# Editing a minibinder against a bacterial Stage 0 sporulation protein A homolog

The target is a Stage 0 sporulation protein A homolog from bacteria.

Target sequence: MPEKVLIVEDEPDTLQLLKESLESEGYEVITAIDGIEAEDKTHRENPDIIILDIFLPKRDGYEVCRRLREDKSSFGIPIIMLTAKDDYGSRLKGFLQGAFDYVTKPFSTEDLINKTRKLLSTRKK

Starting binder: QNRNFDFKKILRLIDLAFQKALQDVLENAQENGNDDGLREDIEEVMKAREKWKEQAREFWEEFLKAQ

The two are predicted to dock like this:
Amino acid sequence: MPEKVLIVEDEPDTLQLLKESLESEGYEVITAIDGIEAEDKTHRENPDIIILDIFLPKRDGYEVCRRLREDKSSFGIPIIMLTAKDDYGSRLKGFLQGAFDYVTKPFSTEDLINKTRKLLSTRKK
Amino acid sequence: QNRNFDFKKILRLIDLAFQKALQDVLENAQENGNDDGLREDIEEVMKAREKWKEQAREFWEEFLKAQ
Repeated sequence: MPEKVLIVEDEPDTLQLLKESLESEGYEVITAIDGIEAEDKTHRENPDIIILDIFLPKRDGYEVCRRLREDKSSFGIPIIMLTAKDDYGSRLKGFLQGAFDYVTKPFSTEDLINKTRKLLSTRKK
Repeated sequence: QNRNFDFKKILRLIDLAFQKALQDVLENAQENGNDDGLREDIEEVMKAREKWKEQAREFWEEFLKAQ
């Protein structure tokens, strides 16, 4: 069974790039375009990892992260945050809300894939 | 799909995330050449680590009771 990745990103070109990159690596990809849809799909699809943009309509990525960590059904799902801002305060805030890693935009798809593999391999061990 | 609560794996993920966060805190202090807020940031990271580990244990206990 391929590992399932939820990608949460409201910018269509970025979302498509992420989807194609992860599918080419053999992952099953589910997409969401806002924070409410992200939480709904997390509970319905039970992804193995979430790639989550901070800036989202309806509910931002920090709030999504916090809410998923408060629910026992999603507590253990690793989350990689996508941030447009390369500053320490934003990375620290994301971590304190429950993010497990970060990728700053613009990003290399290779870097994102490597971080995804690392977190998924840790979950399996 | 059987979605077990895997307490050991969750703790490993939490520890990995906190190691990364501590690395970021230390790198930030080195890059800025000052340690204003360093102690406070370390304390926040350490408190968050303990909070998430306690939450994981509470969810694990709930999982065991439901078995």

All structures and outcomes here are computational predictions, and none has been confirmed by experiment.

## The target's C-terminal end and Arg91

The first variant carries K9S. In the starting design, Lys9 of binder helix 1 lies along the target's Arg123, Lys124 and Lys125 and hydrogen-bonds to the backbone of both lysines. The edit is predicted to be beneficial. Ser9 touches only Arg123, so the gain may come from removing a positive charge beside a strongly basic stretch. This variant becomes the baseline, the best design so far, on which subsequent edits are made.

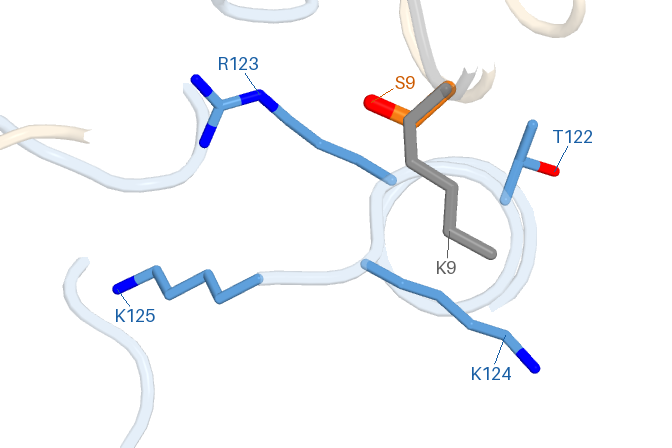
K9S, with the old side chain in gray, the new one in orange, and target residues Thr122, Arg123, Lys124 and Lys125 in blue. The close-ups each come from a single predicted structure, whose polar contacts are dashed; the text counts only contacts that most of the models share.

Next come D6Y, S9A and D24K together. The binder's loop residue Asp6 has no steady partner, Ser9 touches target Arg123, and Asp24 forms a salt bridge with target Arg91. The variant underperforms badly in silico and is dropped. It cannot be placed on the target with confidence. A lysine facing Arg91 would turn attraction into repulsion, although the other edits may share the blame.

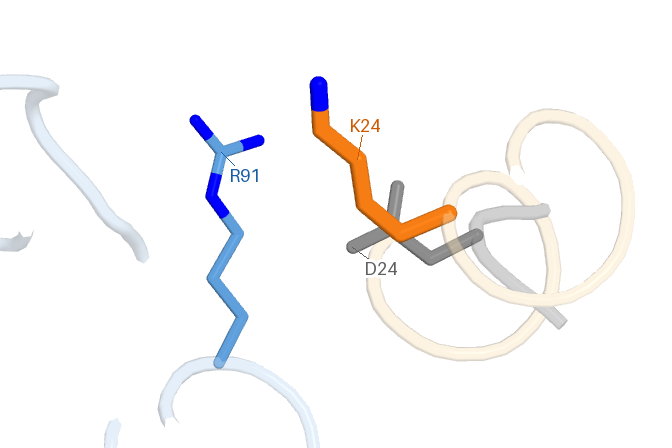
D24K beside target Arg91.

## Around the target's Phe75, Phe95 and Phe100

W52S replaces a helix 2 tryptophan that rests against target Gly98. The edit is predicted to be deleterious, and the baseline stands. Ser52 only grazes target Phe75, while binder Leu13 picks up target Leu119. In this background, the packing lost with the large ring apparently goes uncompensated.

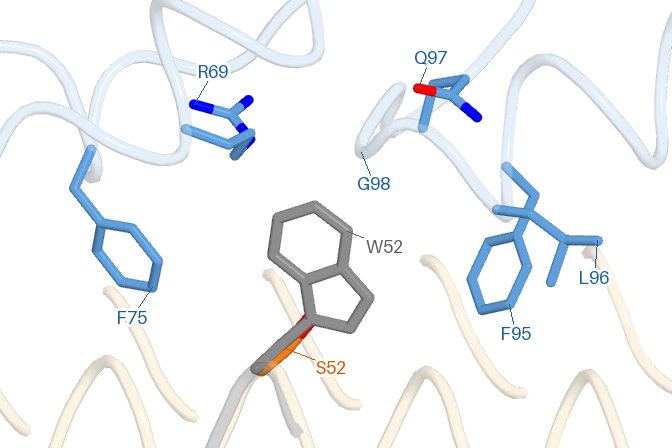
W52S among target Arg69, Phe75, Gln97 and Gly98.

R3K, R12K and Q55N each preserve the character of a side chain. Binder Arg3 hydrogen-bonds to target Asn46 and sits near the like charge of target Arg123, Arg12 hydrogen-bonds to the backbone of target Thr122, and Gln55 leans on target Phe75. Together the edits are predicted to be strongly deleterious and are not kept. Both lysines lose the hydrogen bonds and merely brush the target. Asn55 still meets Phe75, but binder Asp41 loses its packing against target Tyr88 and Leu92, as does binder Phe59 against target Asp71. Small differences in reach may shift the whole binder, though no single edit can be held responsible.

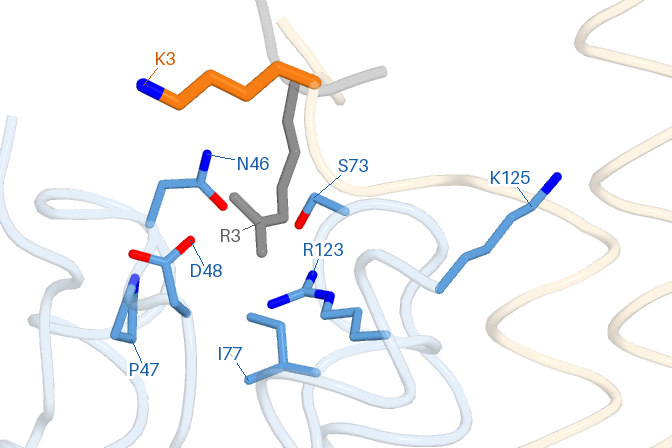
R3K near target Asn46, Asp48 and Arg123.

Another variant combines L13F, A17R and A56L. On helix 1, Leu13 nestles among the target's Pro78, Phe100, Thr122 and Arg123, and Ala17 faces its Phe95 and Phe100. On helix 2, Ala56 meets target Phe75. The variant underperforms by a wide margin in silico and is set aside. No reliable complex emerges. Each edit adds bulk at an existing contact, so crowding is a plausible cause.

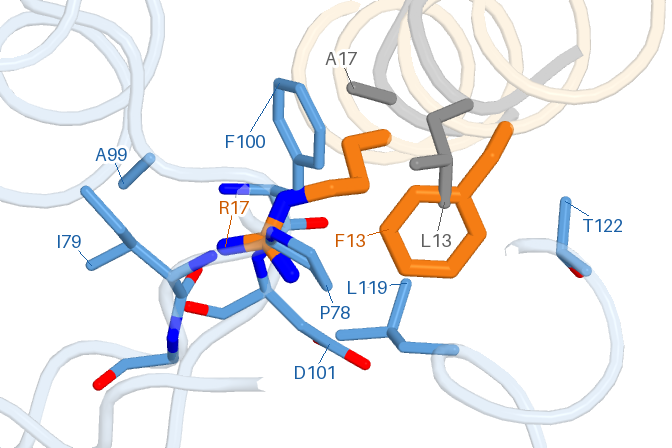
L13F and A17R, laid onto the earlier design's pose, near target Pro78, Phe100 and Leu119.

R3E, V25L and Q55N alter the binder's Arg3, Val25 and Gln55, which contact target Asn46, Tyr88 and Phe75, respectively. The predicted effect is strongly deleterious, so the baseline stays. With the binder's placement uncertain, contacts cannot explain the result. Q55N has now appeared in two unfavorable combinations, which makes it a suspect without isolating it.

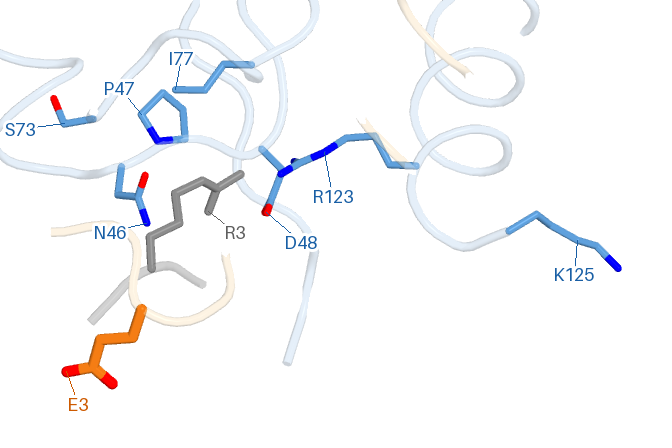
R3E near target Asn46, Asp48 and Arg123.

R3L, L13Y and F59E change the Arg3 that bonds to target Asn46, the Leu13 beside target Phe100, and the helix 2 Phe59 that covers target Asp71, Lys72 and Phe75. In silico this variant greatly underperforms, and it is discarded. It has no dependable pose. Tyrosine may be too large or polar for position 13, and Glu59 would trade aromatic packing for a negative charge near Asp71.

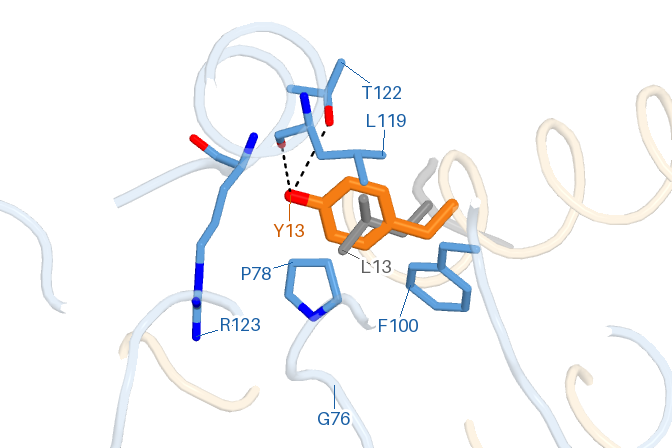
L13Y among target Pro78, Phe100, Thr122 and Arg123.

A56I, on its own, enlarges the binder alanine that touches target Phe75. It is predicted to be strongly deleterious, and alanine stays. Ile56 still meets Phe75, and binder Arg12 gains a hydrogen bond to the backbone of target Lys125, but binder Phe59 leaves target Asp71. The branched side chain probably props helix 2 away from the surface.

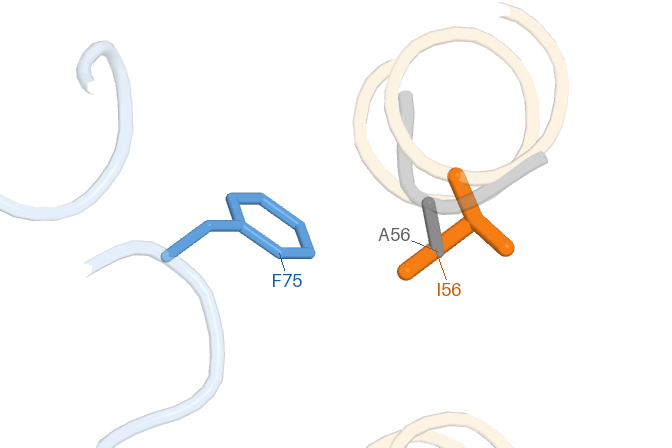
A56I beside target Phe75.

A21G removes the helix 1 methyl group that rests on target Phe95. The variant underperforms in silico and is not retained. Gly21 hardly reaches the ring, although binder Arg12 again gains the bond to target Lys125. The methyl contact seems to matter in this baseline, and glycine also tends to loosen a helix.

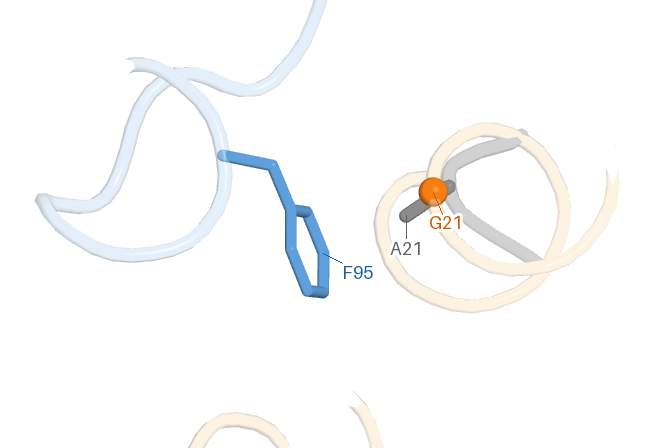
A21G beside target Phe95.

With A17L, a leucine replaces the binder alanine that faces target Phe95 and Phe100. The predicted effect is strongly deleterious, leaving the baseline unchanged. The binder no longer finds a convincing position. Leucine suits aromatic neighbors chemically, so the likelier problem is a lack of room.

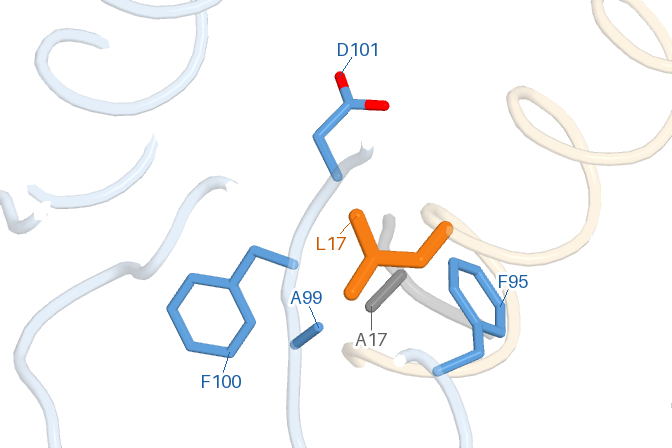
A17L near target Phe95 and Phe100.

D6N, W52E and R57E come as a set. Of these binder residues, only Trp52 has a steady contact, with target Gly98. The set underperforms severely in silico and is dropped. No trustworthy pose is available to explain why. The glutamates make helix 2 more acidic, and one might be costly to bury at position 52.

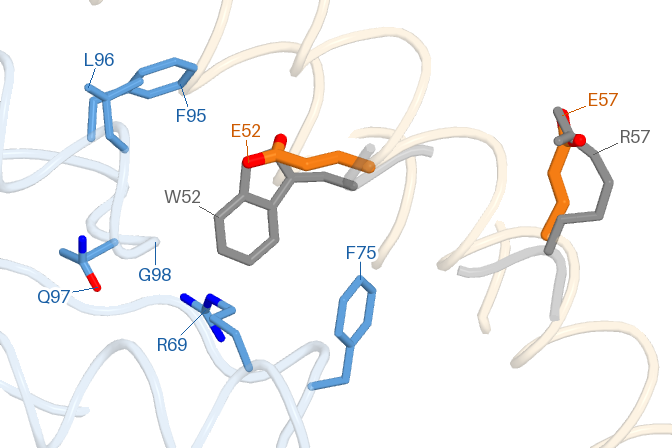
W52E and R57E, laid onto the earlier design's pose, with target Arg69, Phe75 and Gly98.

## The target helix from Tyr88 to Leu96

K20I, D24L and N28H run along one face of helix 1. Lys20 and Asp24 form salt bridges with target Asp101 and Arg91, respectively, and Asn28 touches target Tyr88. This variant outperforms the baseline in silico and replaces it.

Ile20 now lies against target Phe95 and Asp101, Leu24 spans target Tyr88, Arg91, Leu92 and Phe95, and His28 stays on Tyr88. The binder's Ala17 and Val45 give up Phe95, while its Arg12 bonds to the backbone of target Lys125 and its Leu13 reaches target Leu119. Exposed salt bridges compete with water, so covering this largely nonpolar patch is probably worth more than keeping them. The credit belongs to the edits as a group.

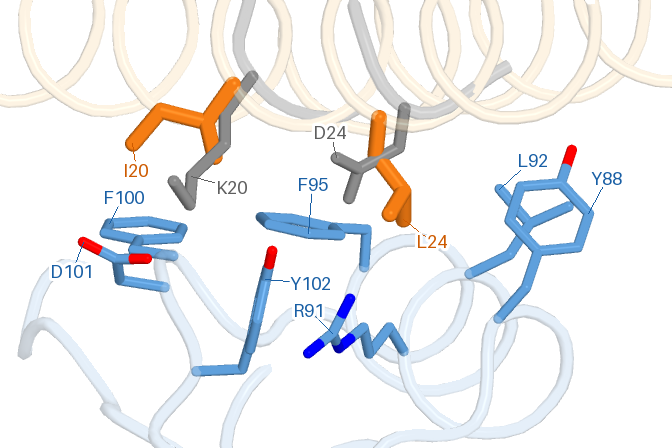
D24L and K20I with target Tyr88, Arg91, Leu92, Phe95 and Asp101.

V25D puts an acid where the binder's valine leans on target Tyr88. It is predicted to be deleterious, and valine stays. Asp25 does form a hydrogen bond to Tyr88, but that presumably fails to repay the lost nonpolar packing and the cost of partly removing a charge from water.

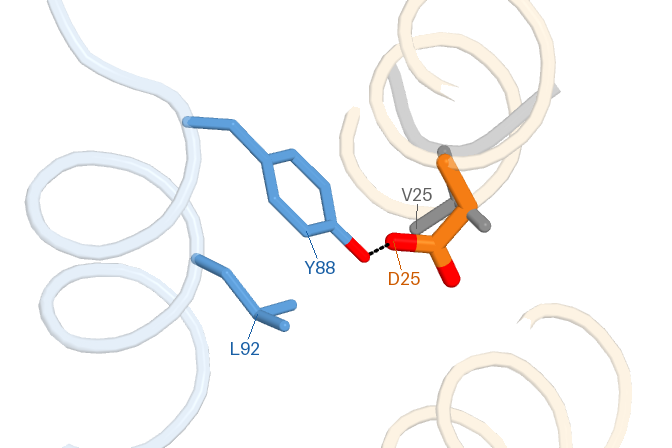
V25D near target Tyr88 and Leu92.

A21G returns on the current baseline, where Ala21 still touches target Phe95. This time it is predicted to be neutral, and it is not adopted. Gly21 again scarcely meets the ring. With binder Ile20 and Leu24 now covering Phe95, the methyl group may have become dispensable.

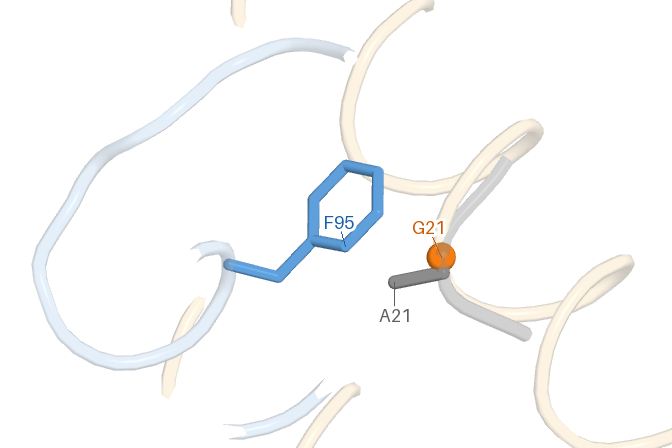
A21G next to target Phe95.

L16D, A17Y and L24T all fall on helix 1. Leu16 contacts target Lys118 and Thr122, Ala17 contacts target Phe100, and Leu24 covers the patch around target Leu92. The combination underperforms heavily in silico and is rejected. Asp16 only skims the target, Thr24 loses Leu92, and Tyr17 fits against target Phe95 and Phe100, hydrogen-bonding to the Phe95 backbone. Elsewhere, binder Arg12 loses its bond to Thr122, Leu13 leaves target Leu119, and Trp52 exchanges target Phe75 for Phe100. Reduced nonpolar coverage and displacement by the tyrosine could both contribute.

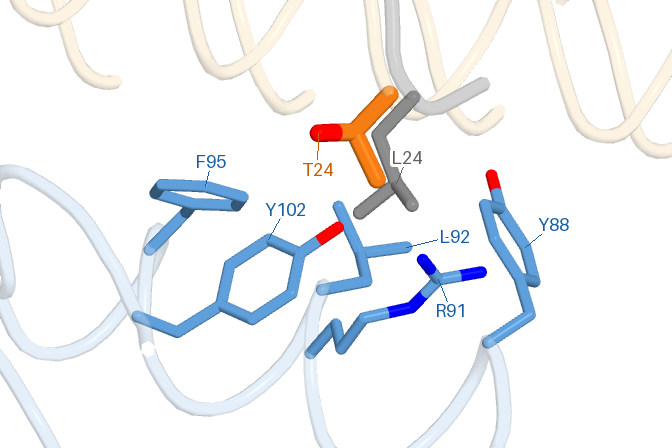
L24T among target Tyr88, Arg91, Leu92 and Phe95.

N2L, R3K and E44L change two binder loop residues that currently lack steady contacts, plus the helix 2 glutamate beside target Leu96. The predicted effect is neutral, and the baseline is kept. Leu2 brushes target Lys72 and Ser73, Lys3 remains free, and Leu44 keeps the Leu96 contact. The added nonpolar surface seems to find little new to cover.

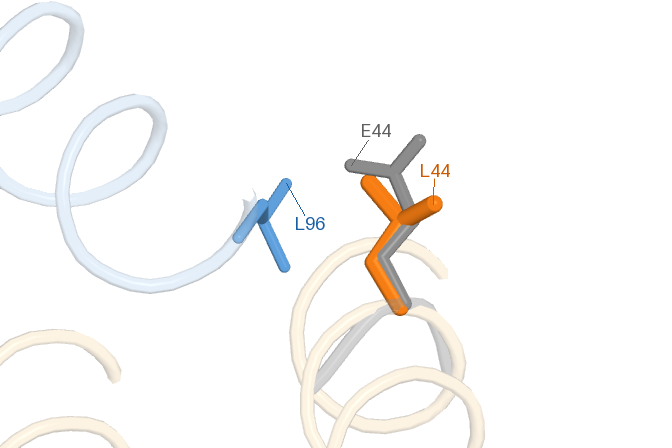
E44L beside target Leu96.

## The target's Arg69, Leu92 and Phe95

D36A, V45L and W52S lie along helix 2. Asp36 has no steady partner, Val45 just reaches target Leu92 and Leu96, and Trp52 now contacts target Arg69, Phe75, Gln97 and Gly98. Predicted to be beneficial, this set becomes the baseline. Ala36 stays clear of the target, Leu45 settles against Leu92, Ser52 hydrogen-bonds to Arg69, and binder Ile10 gains target Phe100. Since W52S alone is unfavorable in the earlier background, its effect may depend on the surrounding residues, or the accompanying edits may outweigh its cost.

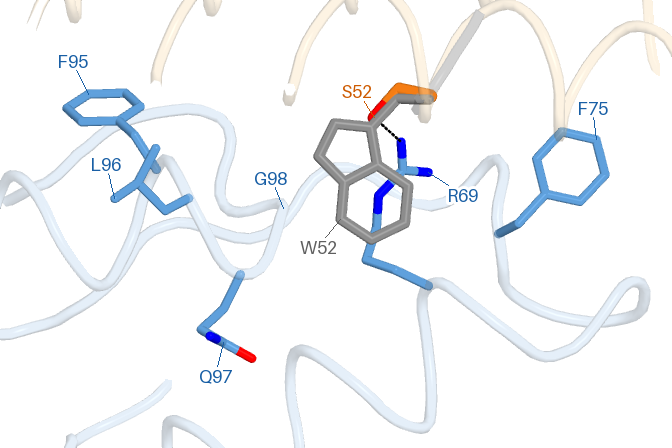
W52S with target Arg69, Phe75, Gln97 and Gly98.

N2L, A21G and N32T involve the binder's Ala21, still on target Phe95, and two asparagines without steady contacts. The variant performs on a par with the baseline in silico and is not carried forward. Leu2 and Thr32 find no partner, Gly21 only grazes Phe95, and binder Leu45 now touches that ring. Larger neighbors again appear to cover for the missing methyl group.

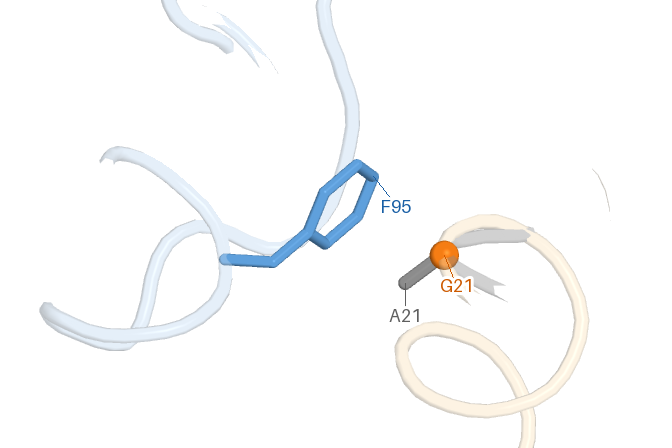
A21G alongside target Phe95.

## The whole interface

The best design carries K9S, K20I, D24L, N28H, D36A, V45L and W52S. It far outperforms the starting design in silico, and its interface is predicted with confidence.

Final binder: QNRNFDFKSILRLIDLAFQIALQLVLEHAQENGNDAGLREDIEELMKAREKSKEQAREFWEEFLKAQ

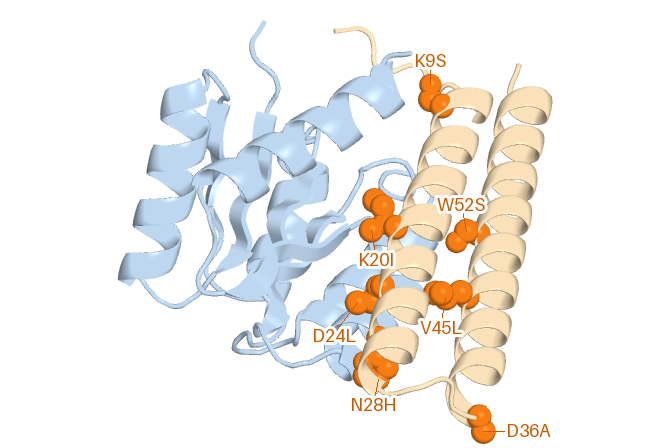
The final complex, with the target in pale blue, the binder in pale orange, and side chains that differ from the start as orange spheres.

The predictions favor nonpolar coverage of the target's Tyr88, Leu92 and Phe95, supplied by binder Ile20, Leu24, Val25 and Leu45, with His28 and a hydrogen bond from Asp41 also engaging Tyr88. Binder Ile10, Leu13 and Leu16 extend the contact over target Phe100 and the C-terminal helix, while binder Phe59 rests on target Phe75 and Glu62 pairs with target Lys72. Most of these preferences are inferred from modelled contacts or grouped edits.

Single edits give firmer guidance on the binder. The predictions prefer alanine to a bulky side chain at positions 17 and 56, serine to lysine at position 9, and valine to aspartate at position 25. Ala21 can shrink once its neighbors cover target Phe95, and Ser52 is favored only as part of the later combination. The changes to avoid are added bulk at 17 and 56, an acid at 25 and, less certainly, aromatic rings at 13 or a lysine or threonine at 24.